# Nanobody interface with nucleoid-associated protein KY440_08315

The target is nucleoid-associated protein KY440_08315 from Actinomycetota, possibly a single domain of it.

Target sequence: MQQLMKQAQKMQQQLAQAQEQLAATEVSGTAGGGLVTATVTGSGEVLAVKIDPKAVDPDDVESLEDLVVAAIRDAASNAQELQQTTMGPLAGGLGGLGLPGM

Starting nanobody, numbered sequentially: DVQLVESGGGLVHPGGSLRLSCAASGRTAGILIMGWFRQAPGKDREFVAAISLRDGSTYYADSVQGRFTISRDNDKNSVYLQMNSLKPEDTAVYYCAARFYTLPNFGPSFFKYWGRGTQVTVSS

Predicted starting complex, target first:
Amino acid sequence: MQQLMKQAQKMQQQLAQAQEQLAATEVSGTAGGGLVTATVTGSGEVLAVKIDPKAVDPDDVESLEDLVVAAIRDAASNAQELQQTTMGPLAGGLGGLGLPGM
Amino acid sequence: DVQLVESGGGLVHPGGSLRLSCAASGRTAGILIMGWFRQAPGKDREFVAAISLRDGSTYYADSVQGRFTISRDNDKNSVYLQMNSLKPEDTAVYYCAARFYTLPNFGPSFFKYWGRGTQVTVSS
Repeated sequence: MQQLMKQAQKMQQQLAQAQEQLAATEVSGTAGGGLVTATVTGSGEVLAVKIDPKAVDPDDVESLEDLVVAAIRDAASNAQELQQTTMGPLAGGLGGLGLPGM
Repeated sequence: DVQLVESGGGLVHPGGSLRLSCAASGRTAGILIMGWFRQAPGKDREFVAAISLRDGSTYYADSVQGRFTISRDNDKNSVYLQMNSLKPEDTAVYYCAARFYTLPNFGPSFFKYWGRGTQVTVSS
């Protein structure tokens, strides 16, 4: 009992540290061959979008909107991969295939 | 999607120098970290050096600190590894790697894109 509680407390501490590290990490995504770049945190918060002026056509705003969404989605996907790599070992110890500690 | 091509490997005597190059192509605008790993026969792939393309910060494994220097060119599509004072222990296949995030953890599982590698052999 006491050893399981100590192990669970240590894993909770490691999870908190990983979440803090993810929130401090920048993750990029791109669309249109780099014409639009988005930056999110490792936790998924959108920080910035950078648009190359070559992507801007006043007569076709819809294409730019699509590129912005695509860049943000790419950044979010990369953040999810980072979260899995960072959190996967910790989640496997707590909530894997139905073992104690879930 | 991102392609990395290493060059500059070869055979050198102990104490010699080599300069490795890695050219990135494809979706390079999003790359935030580029680096070098190496793998000797029968060993795990190990971190050698990395550089942040955002702020230029450099990171080195202890075994190469002071002997190797990572740098980038101005267009951010290429990185270089200057290897001085080479030892037989530096013999390995050297891989260029890249990723889209800044996390200061350089385990190989944190890198998404990999080159095919270039052989470096340090031998008498």

All structures and binding outcomes here are computed predictions, not measurements.

## CDR3 against the target's strand and helix

The predicted verdict on Phe100Met/Phe110Leu is reduced binding. Met100 keeps the backbone hydrogen bonds to target strand residue Ser28. Phe110 lies across target helix residues Leu82, Thr85 and Thr86, whereas the smaller leucine reaches only Thr85. That lost coverage is a plausible cause, though the two substitutions are not separated.

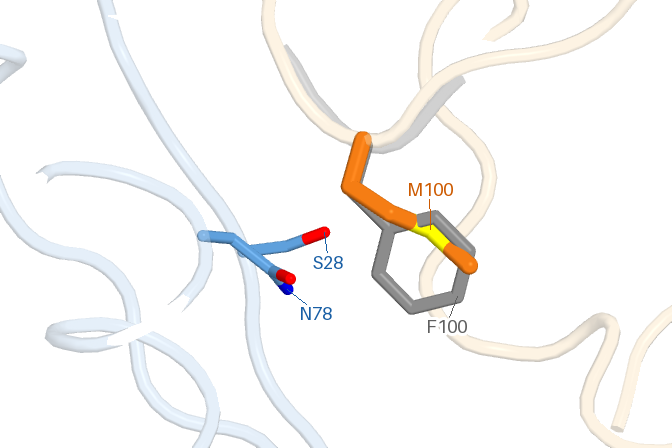
Phe100Met near target Ser28 and Asn78, with the old side chain gray, the new one orange and target residues blue. The close-ups each come from a single predicted structure, whose polar contacts are dashed; a bond that most other predictions lack is treated as absent in the text.

Per the model, Phe100Arg probably impairs recognition of the target. Position 100 keeps its backbone pairing with target Ser28 but loses a second hydrogen bond to that residue, and new packing between binder Leu32 and target Glu26 does not compensate. A long, charged side chain may sit poorly here.

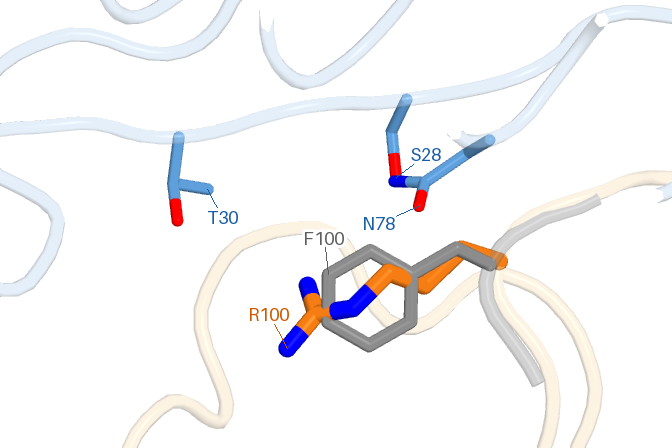
Phe100Arg near target Ser28, Thr30 and Asn78.

Once Phe100Asp/Ser109Asp is made, the predicted interaction is severely undermined. No reliable bound arrangement emerges to compare with Phe100's bonds to target Ser28 or Ser109's glancing contact with target Thr85. Burying a carboxylate beside paired strands could be costly, but either aspartate may contribute.

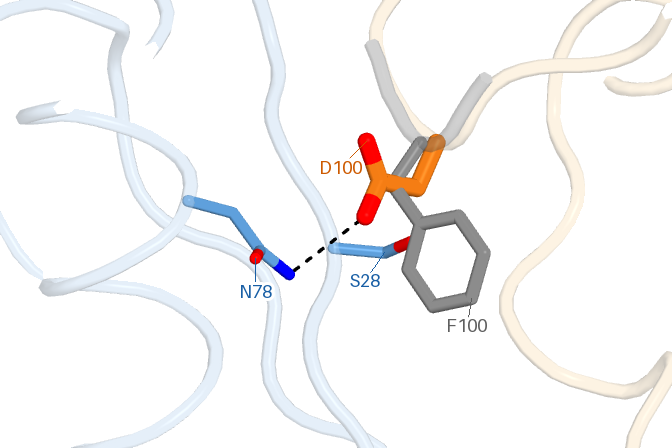
Phe100Asp near target Ser28 and Asn78.

Following Phe100Tyr/Tyr101Arg, the modelled complex is far less stable. Again the nanobody cannot be placed with confidence. Tyr101 normally rests on target Val27 and Leu82, a hydrophobic patch that probably suits a ring better than a charged arginine, although the added hydroxyl at 100 may also matter.

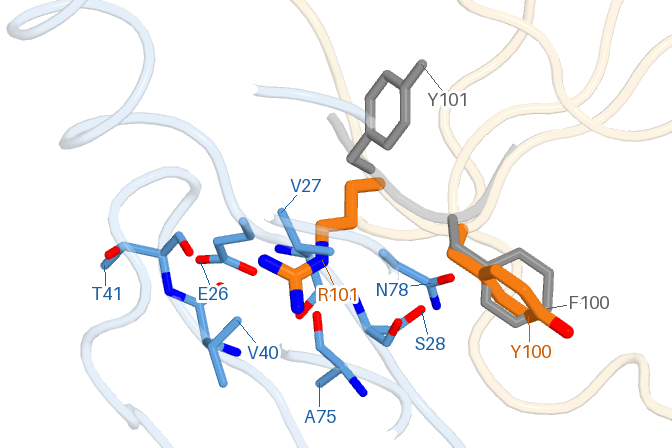
Tyr101Arg and Phe100Tyr laid onto the earlier design's pose, near target Glu26, Val27, Ser28 and Asn78.

The computed verdict on Phe100Val/Ser109Glu is improved binding. Val100 preserves both hydrogen bonds to target Ser28 and adds packing against target Asn78, which also gains a hydrogen bond from binder Lys112. Glu109 rests on target Thr85, which serine only grazes. Compact, β-branched valine favors strand geometry and may fit better than phenylalanine. This variant becomes the working design.

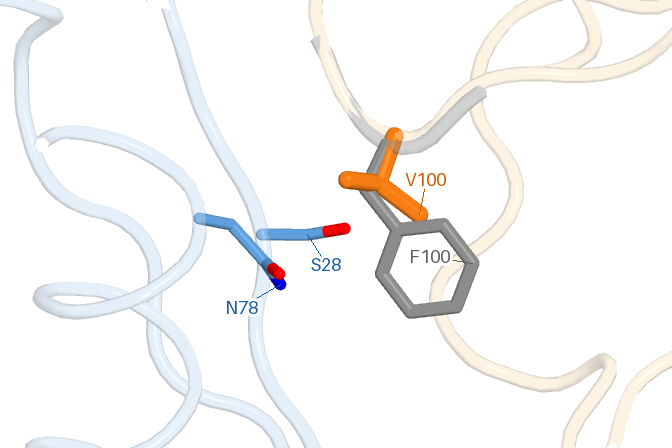
Phe100Val near target Ser28 and Asn78.

## CDR1 and CDR2 along the strand

Leu32Ala probably impairs recognition, according to the model. Leu32 in CDR1 packs against target Ser28, and alanine makes no lasting contact. Binder Arg54 gains a hydrogen bond to Ser28, but Val100 loses one, and Lys112 loses its bond to target Asn78. The leucine's bulk seems to steady neighboring contacts.

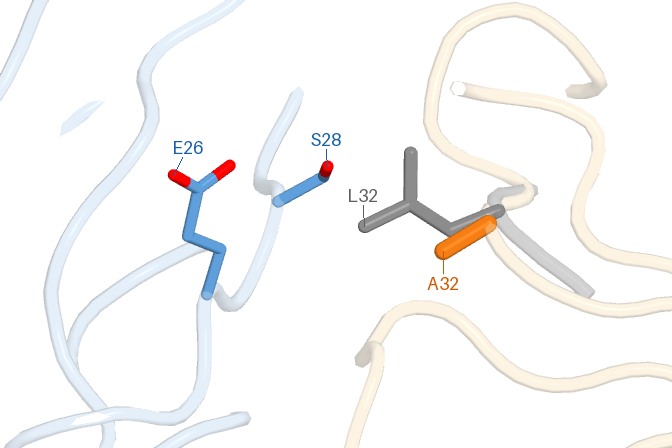
Leu32Ala near target Glu26 and Ser28.

With Arg54Pro, the predicted interaction is about the same as in the working design. Arg54 in CDR2 forms a salt bridge with target Glu26, while proline has no persistent contact. The bridge apparently adds little, as is common for charge pairs exposed to water. Arg54 stays.

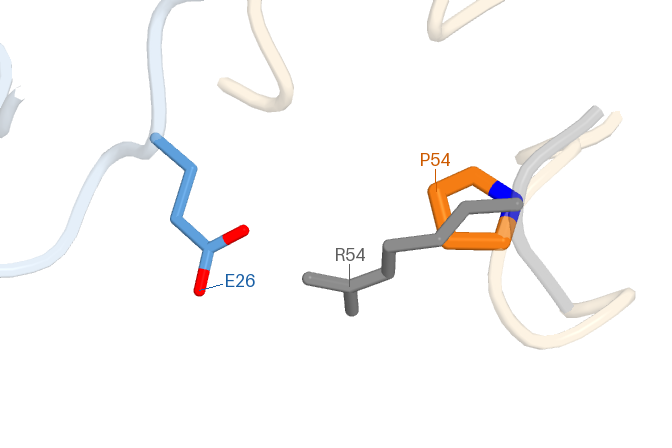
Arg54Pro near target Glu26.

## The helical patch and the flanking loops

Following Ile31Leu/Leu103Tyr, the complex is predicted to be more stable. Either residue at 31 only brushes target Ser28. In CDR3, Leu103 packs only on target Gln21, whereas Tyr103 hydrogen-bonds to it and packs against Gln21, Thr25, Leu82 and Thr86. Binder Leu32 and Arg54 also gain packing on target Glu26. A large ring with a polar tip seems suited to this mixed surface, though its effect is not isolated. Both substitutions enter the working design.

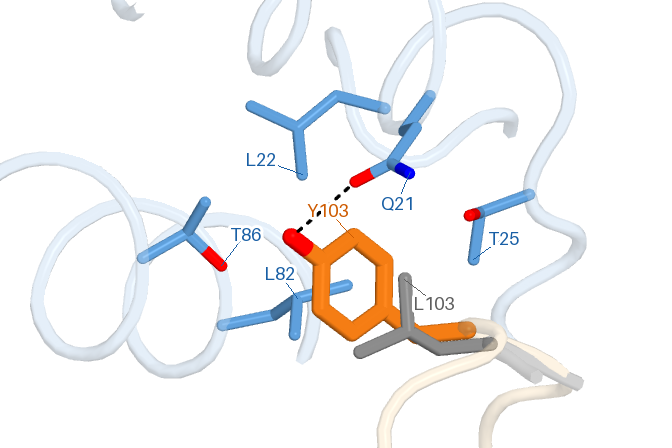
Leu103Tyr among target Gln21, Leu22, Thr25, Leu82 and Thr86.

The predicted verdict on Arg54Tyr is essentially unchanged binding. Tyrosine keeps the packing on target Glu26 without the salt bridge. Binder Leu32 gains contact with target Val27 and binder Thr102 a hydrogen bond to Glu26, while binder Arg27 loses one to the backbone of target Thr30. The charge again looks dispensable, and the variant is not adopted.

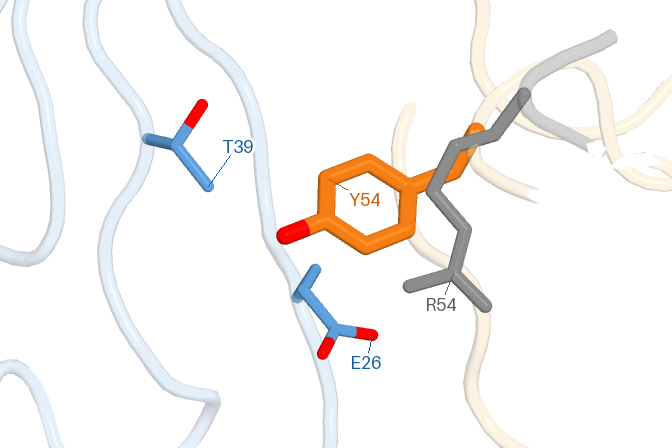
Arg54Tyr near target Glu26 and Thr39.

Per the model, Gly30Gln/Arg54His probably weakens recognition. Gln30 retains glycine's backbone hydrogen bond to target Ser28 and adds packing on target Thr30, while His54 lets go of target Glu26. Binder Leu32 also leaves Glu26, and Val100 loses a bond to Ser28. Since position 54 tolerates proline and tyrosine, suspicion falls on replacing the flexible glycine, but this remains an inference.

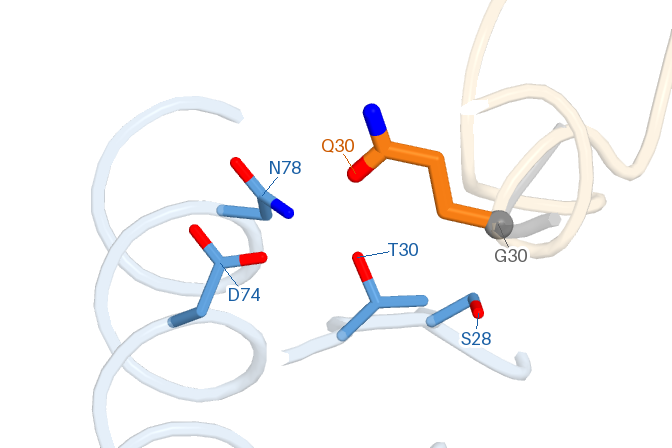
Gly30Gln near target Ser28, Thr30, Asp74 and Asn78.

Once Glu109Ala is made, the modelled interaction is largely preserved. Alanine only grazes target Thr85, where glutamate packs, and binder Leu32 loses contact with target Glu26. Position 109 thus seems to contribute little, which points to Val100 as the likelier source of their earlier joint gain. The working design keeps Glu109.

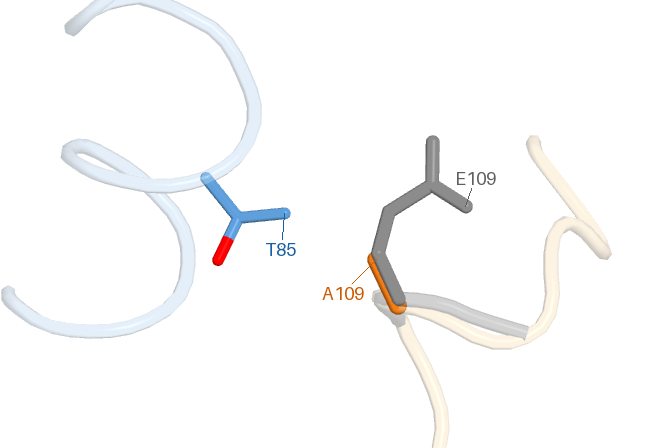
Glu109Ala near target Thr85.

Following Tyr101Gly/Tyr103Glu, the computed complex is less stable. Gly101 gives up the packing on target Val27 and Leu82 and merely skims the strand. Of Tyr103's broad contacts, Glu103 retains only target Leu82, and binder Leu32 and Arg54 stop packing on target Glu26. Removing both rings probably leaves the hydrophobic patch poorly covered, though their shares are unknown.

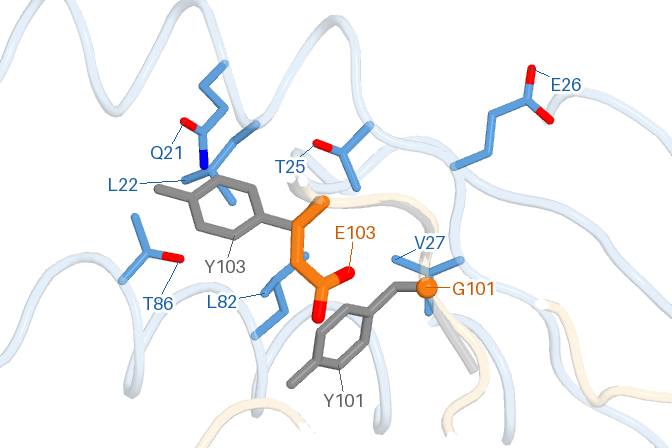
Tyr103Glu and Tyr101Gly near target Gln21, Thr25, Val27, Leu82 and Thr86.

For Leu31Ile/Pro104Ser, the predicted verdict is little change in binding. Ile31 brushes target Ser28 as leucine does. Pro104 lightly touches target Gln21 and Thr25, and serine only Gln21. Tolerance of isoleucine here suggests that Tyr103 supplied most of the gain from Ile31Leu/Leu103Tyr. Neither substitution is kept.

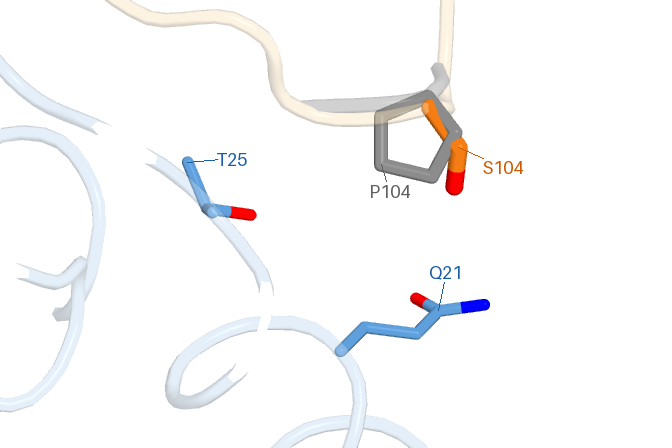
Pro104Ser near target Gln21 and Thr25.

The model suggests that Arg54Lys leaves recognition intact. Lysine keeps the salt bridge to target Glu26 but not arginine's packing, consistent with a permissive position. The working design is unchanged.

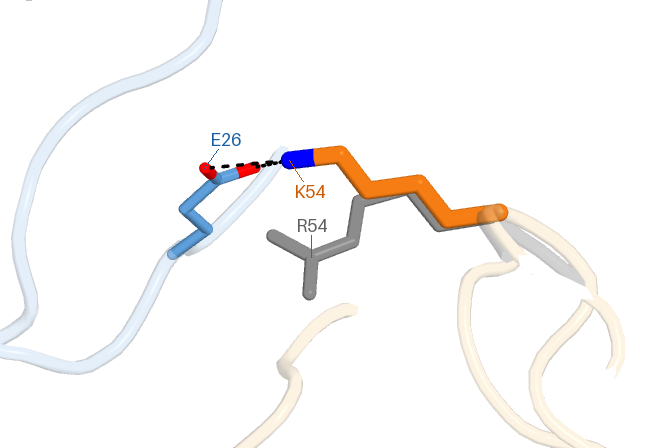
Arg54Lys near target Glu26.

## Rings and loop edges around target Leu82 and Ser28

Once Tyr101His is made, the predicted interaction is strengthened. Histidine packs on target Val27 and Leu82 just as tyrosine does, while binder Leu32 and Arg54 lose packing on target Glu26. The contacts do not explain the gain, though a smaller ring may fit more easily between strand and helix. His101 joins the working design.

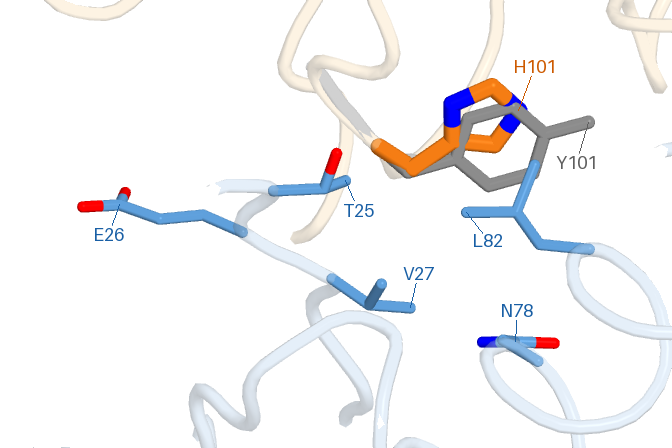
Tyr101His near target Glu26, Val27, Asn78 and Leu82.

Following Leu31Ile/Phe110Gly, the complex is expected to be less stable. Gly110 loses all of phenylalanine's packing on target Leu82, Thr85 and Thr86, and Ile31 drifts from target Ser28. Binder Lys112 loses its salt bridge to target Glu81, while binder Arg27 gains contact with target Gly33. Because Ile31 is tolerated in an earlier variant, the missing ring is the likelier cause.

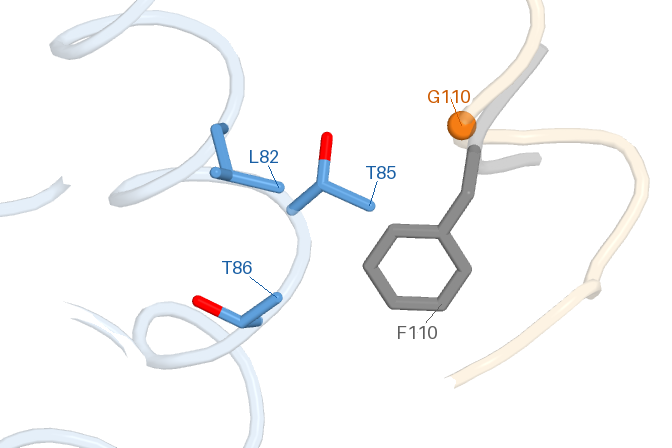
Phe110Gly near target Leu82, Thr85 and Thr86.

The computed verdict on Leu31Ser/Pro104Ala is reduced binding. Position 31 loses its faint contact with target Ser28, position 104 loses those with target Gln21 and Thr25, and binder Tyr103 no longer packs on target Leu22. These peripheral residues may help shape their loops, but the responsible substitution is unclear.

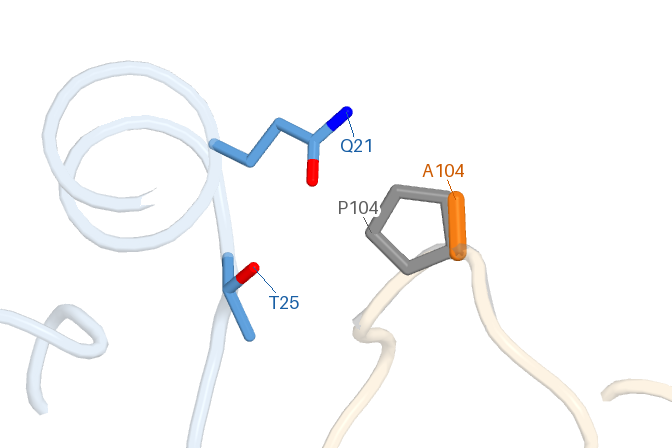
Pro104Ala near target Gln21 and Thr25.

## What the target wants from a binder

The best design overall carries Ile31Leu/Phe100Val/Tyr101His/Leu103Tyr/Ser109Glu. It has a confidently modelled interface and is predicted to bind far better than the starting nanobody.

Final sequence: DVQLVESGGGLVHPGGSLRLSCAASGRTAGLLIMGWFRQAPGKDREFVAAISLRDGSTYYADSVQGRFTISRDNDKNSVYLQMNSLKPEDTAVYYCAARVHTYPNFGPEFFKYWGRGTQVTVSS

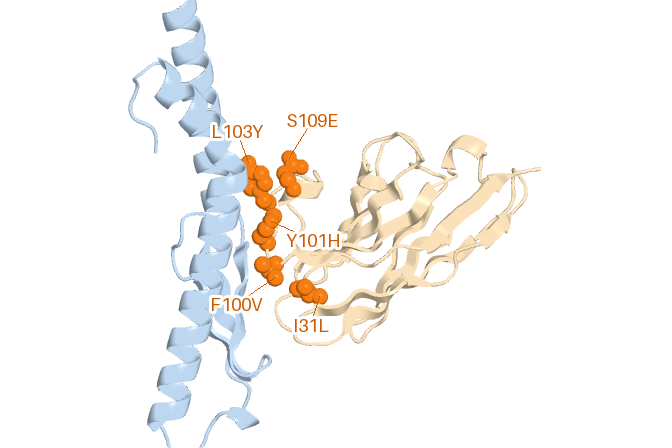
The final complex, with the target pale blue, the binder pale orange and side chains that differ from the start as orange spheres.

The predictions favor a CDR3 that pairs its backbone with the target's strand, through binder positions 100 and 102 against target Ser28 and Glu26, and covers the adjoining helices with rings. They favor compact valine at 100, histidine at 101 over target Val27 and Leu82, tyrosine at 103 reaching from target Gln21 to Thr86, and phenylalanine at 110 on target Leu82, Thr85 and Thr86. In CDR1, Leu32 and probably Gly30 are worth keeping, and binder Lys112 supplies a salt bridge to target Glu81.

Binder positions 54 and 109 appear permissive, and 31 accepts leucine or isoleucine. The predictions disfavor arginine at 100 and alanine at 32. On the evidence of paired substitutions, they also argue against other charge at 100, 101 or 103, stripping the rings from 101, 103 or 110, and shrinking 31 and 104 together.